Mutating a minibinder against a bacterial PadR domain

An arginine at the head of a run of four on one strand was the landmark of this site, which also took in a neighbouring helical surface bearing tyrosines. The target was a bacterial transcription regulator PadR N-terminal domain-containing protein, and the binder was a helical minibinder of 91 residues. All structures and binding effects described here were computed, and only experiments could confirm them.

Target sequence: MEPIRSQVKRGSAEFAILSVLADQPLHGYEIAKRIERQTQGLLVFNLASLYPLLYRLEKRRWVKASWDTSPQGRRRRHYRLTAAGKKQLAPLRAEWRLFFRALNRLAEVARA

Starting binder: MSLREILRRVEEVLERDPEGDPEADAELILELLRAYRRRTRNEELREIAMFMVMHAEMMLENIRAGVDTPEDIEEDREAIRQMLDYVMARQ

Backbone model:
């Protein structure tokens, strides 16, 4: 059975991916870099972890992968949030807010 | 050649100078990664191999188009290296 830390990490990673894609389509490197920057270094993903998550999100049709070409002719694979994926952000934010509130209550009990 | 030897060979090619012969290096990386993907039986590792192959195909296409700087090539190589390190640790 997968440890709780891994399950929380996977779920938060999916939320982080959807959150950064809400602003604009991004290439895989850019997704990882933006998550790291916006979490001030707390969530760092290697691509071996990131690409399977993107693949699963694409299978759910929450994310769509496409090719683009730069003005210089350079082909890159980019990812965008679909309409279905956009609809998931508010429920996911609510779920994660409740989860972290519960954990914070436990962490504060130790002060008593 | 064993699966471990295939991966070690990819690692060696990834360390070559990107300003040397990047097209030949990318061709070899792709050939080796395709062989690895075909032969690995672990579903998780095969999924990651799929992404390594896709990235190597993109890298080779861009090199052949003549649109990459050495920094662009190294960025693509680093992406492959991250996935390779993960897979090698699980052999």
């Amino acid at each position: 059975m997968e440890p709780i830390r891994s399950q929380v990490k996977r779920g938060s990673a999916e939320f982080a991916i959807l959150s950064v894609l809400a602003d604009q389509p991004l290439h895989g490197y850019e997704i990882a870099k933006r998550i790291e920057r916006q979490t001030q270094g707390l969530l760092v993903f290697n691509l071996a972890s990131l690409y399977p998550l993107l693949y699963r999100l694409e299978k759910r049709r929450w994310v769509k992968a496409s090719w683009d070409t730069s003005p210089q002719g350079r082909r890159r694979r980019h990812y965008r949030l679909t309409a279905a994926g956009k609809k998931q952000l508010a429920p996911l934010r609510a779920e994660w807010r409740l989860f972290f509130r519960a954990l914070n209550r436990l962490a504060e009990v130790a002060r008593a | 050649m064993s699966l471990r030897e295939i991966l070690r060979r990819v690692e060696e090619v990834l360390e070559r100078d990107p300003e040397g012969d990047p097209e030949a290096d990318a061709e070899l990386i792709l050939e080796l990664l395709r062989a690895y993907r075909r032969r690995t039986r672990n579903e998780e590792l095969r999924e990651i191999a799929m992404f390594m192959v896709m990235h190597a195909e993109m890298m080779l296409e861009n090199i052949r188009a003549g649109v990459d700087t050495p920094e662009d090539i190294e960025e693509d190589r680093e992406a492959i290296r991250q996935m390779l390190d993960y897979v090698m640790a699980r052999q």

The binder met the target through its third and fourth helices and the loop between them, with several acidic side chains gathered around that landmark, target Arg74. Each round mutated the working design, meaning the best binder found up to that point.

1. Glu47Asp/Tyr86Leu changed a helix 3 glutamate that lay against target Tyr55 and a helix 4 tyrosine that touched target Ala48. The pair was predicted to make a looser binder than the starting design and was dropped. Both smaller side chains kept the same partners, so the contacts did not explain the loss.

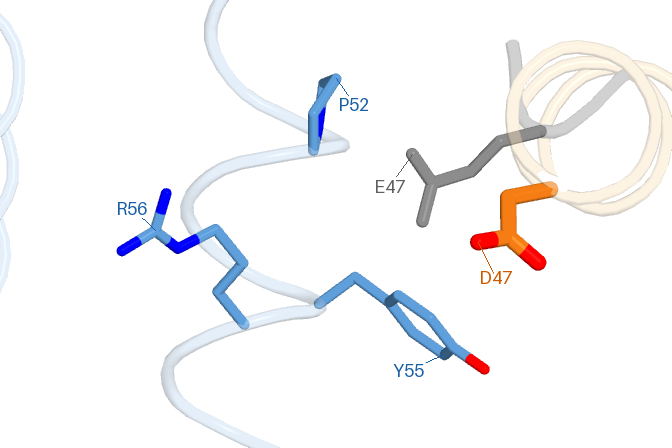
Glu47Asp near target Pro52, Tyr55 and Arg56, with the old side chain gray, the new one orange and target residues blue. The close-ups each come from a single predicted structure, whose polar contacts are dashed; the description keeps to bonds found in a majority of the models.

2. Glu47Met replaced the same glutamate beside target Tyr55 with a flexible, uncharged residue. It was predicted to preserve affinity, and the working design stayed unchanged. Methionine reached target Pro52 as well as Tyr55, but binder Glu75 lost touch with target Tyr29, perhaps offsetting the gain.

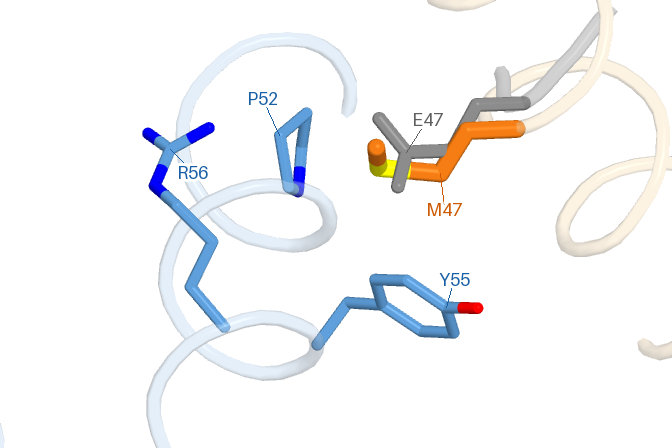
Glu47Met beside target Pro52, Tyr55 and Arg56.

3. Met58Glu/Ala65Arg altered helix 3, where the methionine rested on target Trp67 and Arg75 and the alanine had no lasting contact. Modelled engagement of the target improved, and both mutations entered the working design. Binder Glu58 hydrogen-bonded to target His27 and the Arg77 backbone while lying against Trp67 and Arg76. Binder Arg65 leaned on target Arg75 despite their like charges. An acid plausibly suited this basic strand, although neither mutation was tested alone.

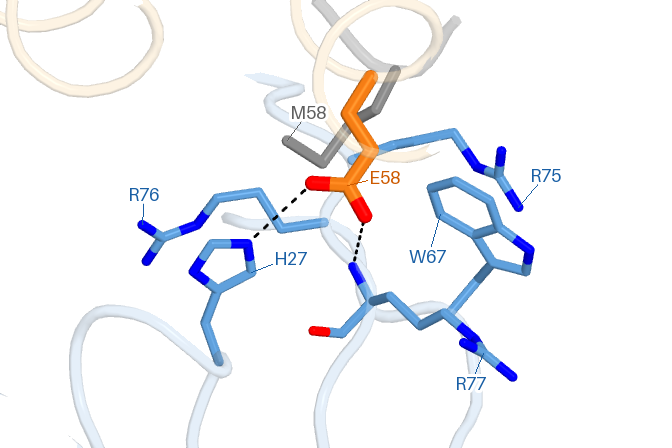
Met58Glu among target His27, Trp67, Arg75, Arg76 and Arg77.

4. Ile48Leu/Phe51Val changed a helix 3 isoleucine touching target Ala48 and a phenylalanine spanning target Tyr51 and Tyr55. The computed result was a looser binder than the working design, so neither was kept. Leucine added contact with target Pro52, but valine no longer reached Tyr55. Binder His55 and Glu58 also lost hydrogen bonds, though Glu58 gained a salt bridge to target Arg77. Losing the aromatic ring may have outweighed the gains.

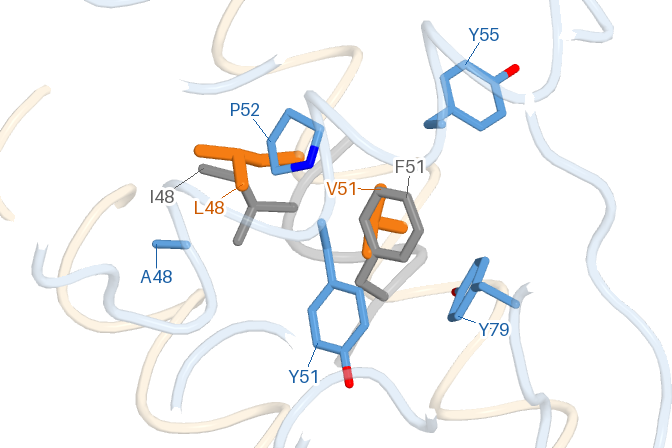
Ile48Leu/Phe51Val with target Ala48, Tyr51, Pro52 and Tyr55.

5. Phe51Ala, on its own, removed the ring that lay against target Tyr51 and Tyr55. It was predicted to reduce affinity and was discarded. Alanine touched only target Tyr51, and binder Glu58 lost its bond to target His27. This suggested that position 51 needed enough bulk to cover both tyrosines.

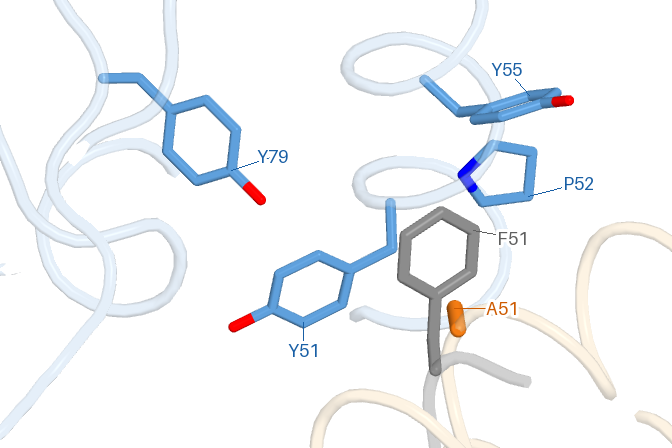
Phe51Ala facing target Tyr51, Pro52, Tyr55 and Tyr79.

6. Glu44Gln neutralised a helix 3 residue that had no persistent contact with the target. Predicted engagement was comparable to that of the working design, which was retained. Glutamine found no partner either, so the charge probably sat too far away to matter.

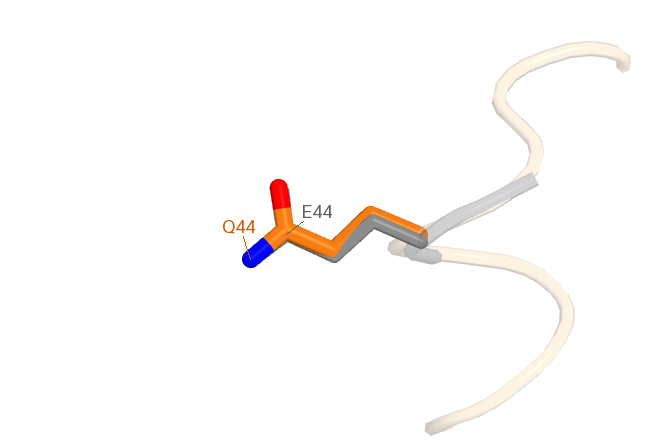
Glu44Gln, with no target residue close enough to draw.

7. Glu47Tyr/Ile48Leu changed neighbours that, in the working design, touched target Pro52 and Tyr55 (the glutamate) and Ala48 (the isoleucine). The pair was expected to loosen binding and was set aside. The tyrosine contacted only target Tyr55, while the leucine touched Ala48 and Pro52. That trade offered no clear explanation, and the cost could not be assigned to either mutation.

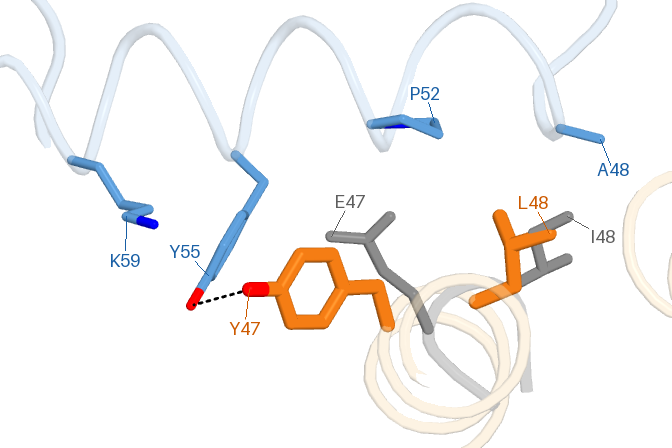
Glu47Tyr/Ile48Leu near target Ala48, Pro52, Tyr55 and Lys59.

8. Val67Glu put an acid in the binder's loop, where valine nestled against target Gly73 and Arg74. It was predicted to reduce affinity sharply and was rejected. Glutamate stayed on Gly73 but lost Arg74 and formed no salt bridge. The position apparently called for compact nonpolar packing, a reminder that a nearby arginine does not guarantee an acid a partner.

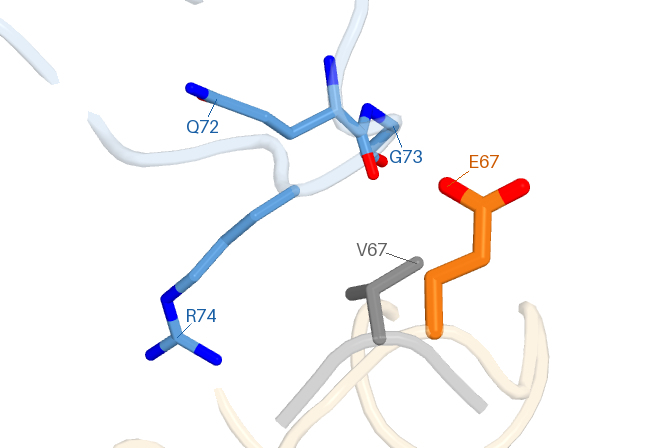
Val67Glu beside target Gln72, Gly73 and Arg74.

9. Asn62Val replaced a helix 3 asparagine that touched target Arg74 and hydrogen-bonded to the Arg75 backbone. Modelled engagement fell far below that of the working design, so asparagine stayed. Valine still met Arg74, but its side chain could not hydrogen-bond, and contacts with target His27, Ala48 and Gly73 lapsed elsewhere. Leaving the strand's backbone without its partner was the likely cost.

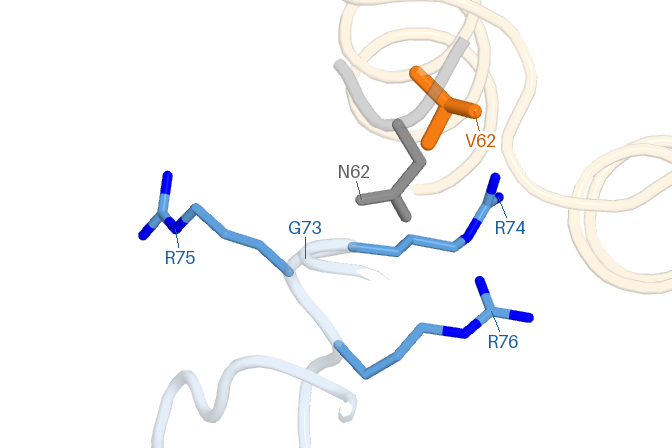
Asn62Val alongside target Gly73, Arg74, Arg75 and Arg76.

10. Asp72Thr/Glu75Leu removed two acids from helix 4. The aspartate had touched target Arg74, and the glutamate had lain on target Tyr29 while forming salt bridges with Lys33 and Arg76. The prediction was a looser binder, and the pair was dropped. Threonine maintained contact with Arg74, whereas leucine had no stable partner. The lost salt bridges were a plausible cause, though the mutations were not separated.

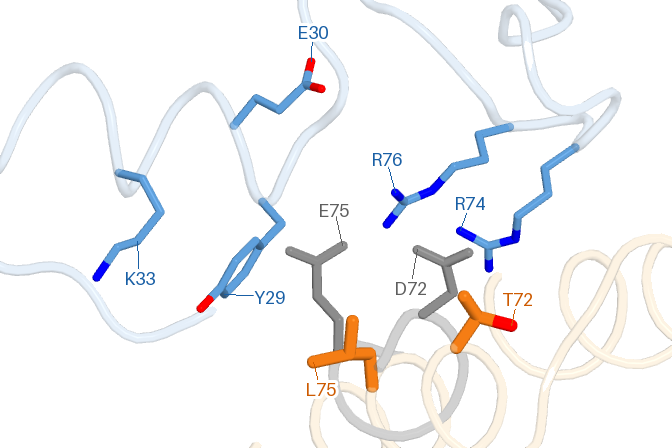
Asp72Thr/Glu75Leu with target Tyr29, Glu30, Lys33, Arg74 and Arg76.

11. Phe51Tyr/Val67Ala added a hydroxyl to the ring against target Tyr51 and Tyr55 and trimmed the valine against target Gly73 and Arg74. Together they were predicted to reduce affinity and were not kept. Alanine preserved the loop's contacts. The new tyrosine hydrogen-bonded to the backbone of target Tyr51, but both it and binder Met50 lost target Tyr55, which may have cost more than the bond supplied.

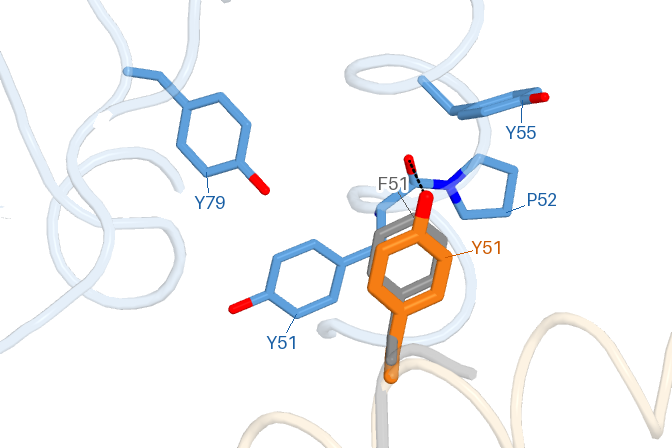
Phe51Tyr facing target Tyr51, Pro52, Tyr55 and Tyr79.

12. His55Asn changed a helix 3 histidine that both pressed against and hydrogen-bonded to target Tyr51. Computed engagement improved, and the mutation joined the working design. Asparagine kept the hydrogen bond without the packing, while binder Glu58 settled against target Arg77 and binder Asp68 against target Arg74. The smaller polar group may have let the binder sit closer to the strand.

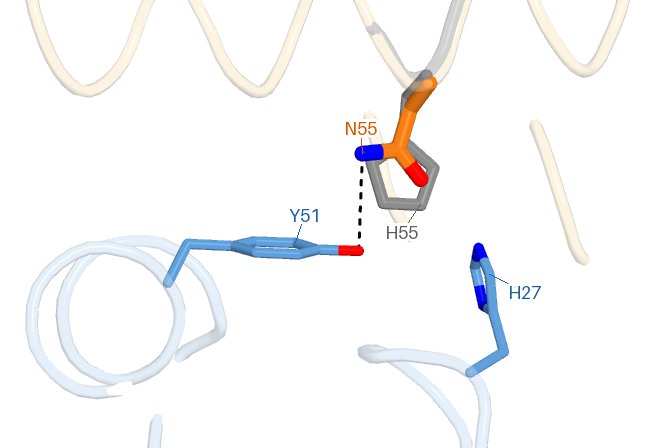
His55Asn near target His27 and Tyr51.

13. Glu44Gln was tried on the updated working design, where the glutamate still lacked a regular target partner. The binder was predicted to be neither tighter nor looser, and the mutation was left out. Glutamine again stayed clear of the target. Binder Asp68 stopped packing against target Arg74, apparently at little cost.

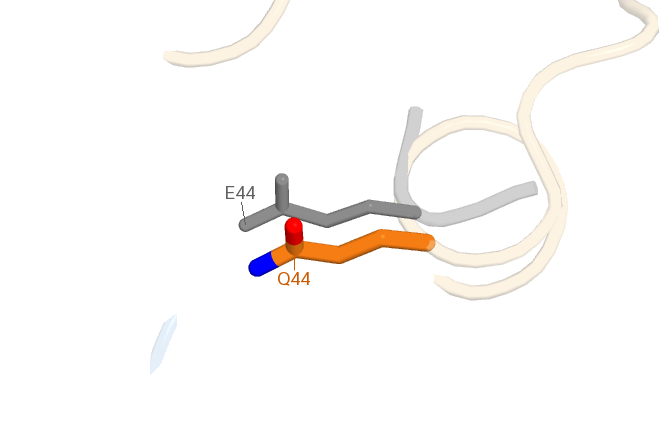
Glu44Gln, with no target residue within drawing range.

14. Glu58Asp shortened the acid that hydrogen-bonded to target His27 and the Arg77 backbone and lay against Trp67, Arg76 and Arg77. It was predicted to reduce affinity, so glutamate remained. Aspartate still touched Trp67 and formed a salt bridge with Arg77, but the hydrogen bonds disappeared. Because the charge was unchanged, reach seemed to be what mattered.

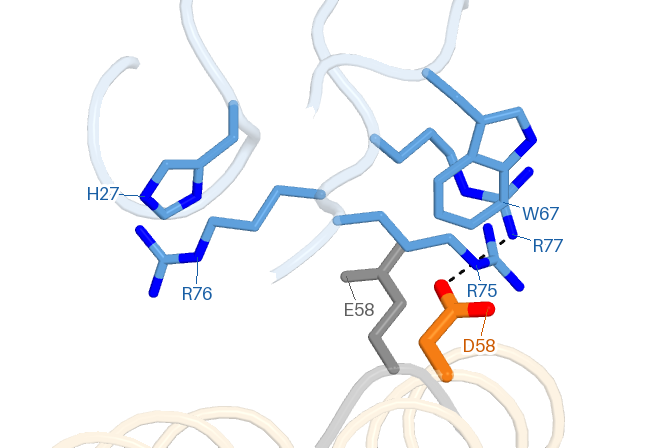
Glu58Asp among target His27, Trp67, Arg75, Arg76 and Arg77.

15. Ala79Ile enlarged a helix 4 alanine that only grazed target Tyr29 and Leu47. Modelled engagement improved over the working design, and the mutation was carried forward. Isoleucine rested against both residues, and binder Glu58 gained a salt bridge to target Arg77. The larger hydrophobic side chain probably filled space that alanine had left empty.

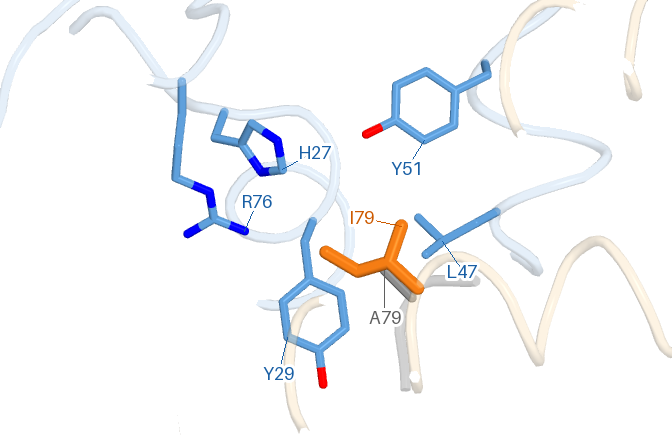
Ala79Ile with target His27, Tyr29, Leu47, Tyr51 and Arg76.

16. Gln82Glu placed a charge on helix 4 where glutamine touched target Leu47. Predicted binding was neither tighter nor looser, and glutamine was retained. Glutamate lay against target Asn46 and Leu47, hydrogen-bonding to the former and to the backbone of the latter. The price of stripping water from a charged group may have cancelled the benefit.

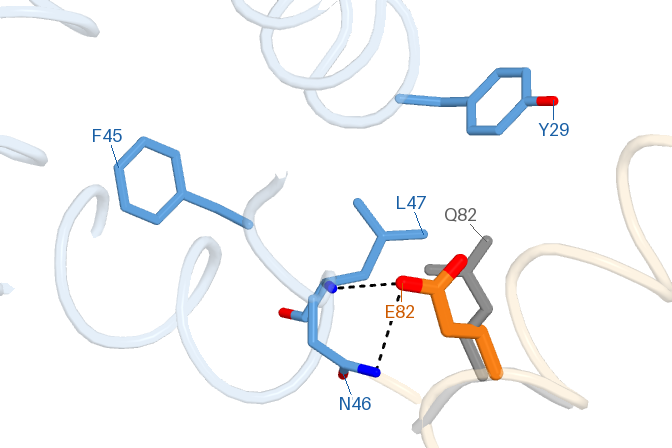
Gln82Glu beside target Tyr29, Phe45, Asn46 and Leu47.

17. Met50Arg/Met54Glu replaced helix 3 methionines that lay on target Tyr55 and Arg77, respectively. The pair was predicted to reduce affinity and was not adopted. Both contacts survived, and salt bridges formed from the arginine to the target's own Glu58 and from the glutamate to target Arg77. However, binder Ile48 and Phe51 lost target Ala48 and Pro52, respectively. The new charge pairs perhaps failed to repay that nonpolar packing.

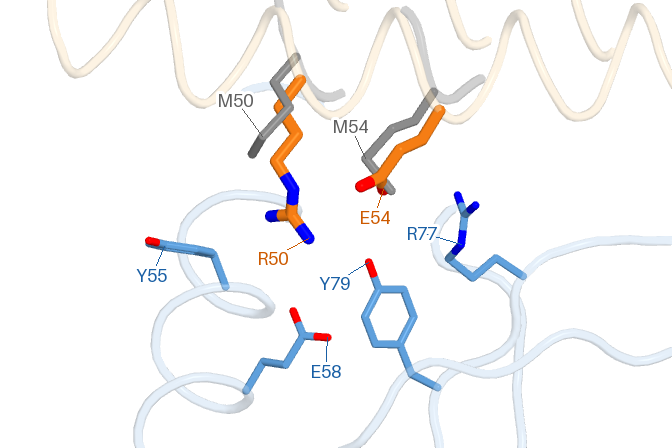
Met50Arg/Met54Glu near target Tyr55, Glu58, Arg77 and Tyr79.

The best design overall carried His55Asn/Met58Glu/Ala65Arg/Ala79Ile. It was predicted to bind far better than the starting design, and its interface was modelled with confidence.

Final binder: MSLREILRRVEEVLERDPEGDPEADAELILELLRAYRRRTRNEELREIAMFMVMNAEEMLENIRRGVDTPEDIEEDREIIRQMLDYVMARQ

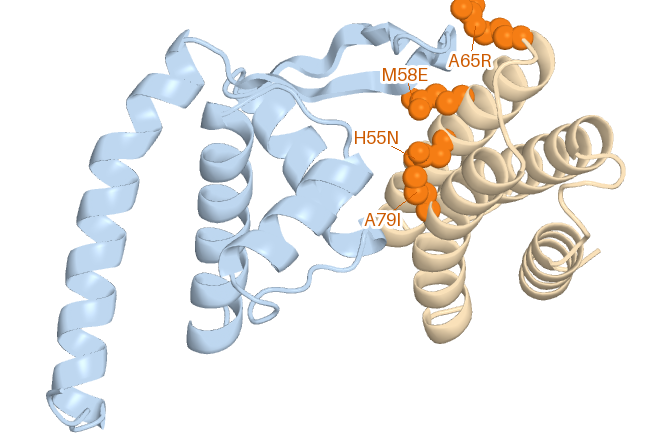
The whole final complex, with the target pale blue, the binder pale orange and side chains that differ from the start as orange spheres.

Along the target's arginine-rich strand, the predictions favored side chains that could reach its backbone: binder Asn62 for target Arg75, and binder Glu58, in preference to the shorter aspartate, for target Arg77. Binder acids at 61, 68, 75 and 76 paired with the arginines, while Val67 supplied compact packing against target Gly73 and Arg74. Binder Arg65 bonded to the Gly73 backbone in the final model, but its separate value remained unknown.

On the helical surface, the predictions favored hydrophobic cover, with binder Phe51 across target Tyr51, Pro52 and Tyr55, and binder Ile79 against target Tyr29 and Leu47. Binder Ile48, Met50, Met83 and Tyr86 completed that patch. Asparagine was preferred to histidine at binder position 55, although it had no steady target contact in the final model.

The changes most worth avoiding, by predicted affinity, were an acid at binder position 67 and valine in place of Asn62. Shrinking Phe51, removing the acids at 72 and 75 together, and charging both methionines at 50 and 54 were also disfavored. New hydrogen bonds or salt bridges did not by themselves ensure a predicted gain, particularly when existing packing was lost.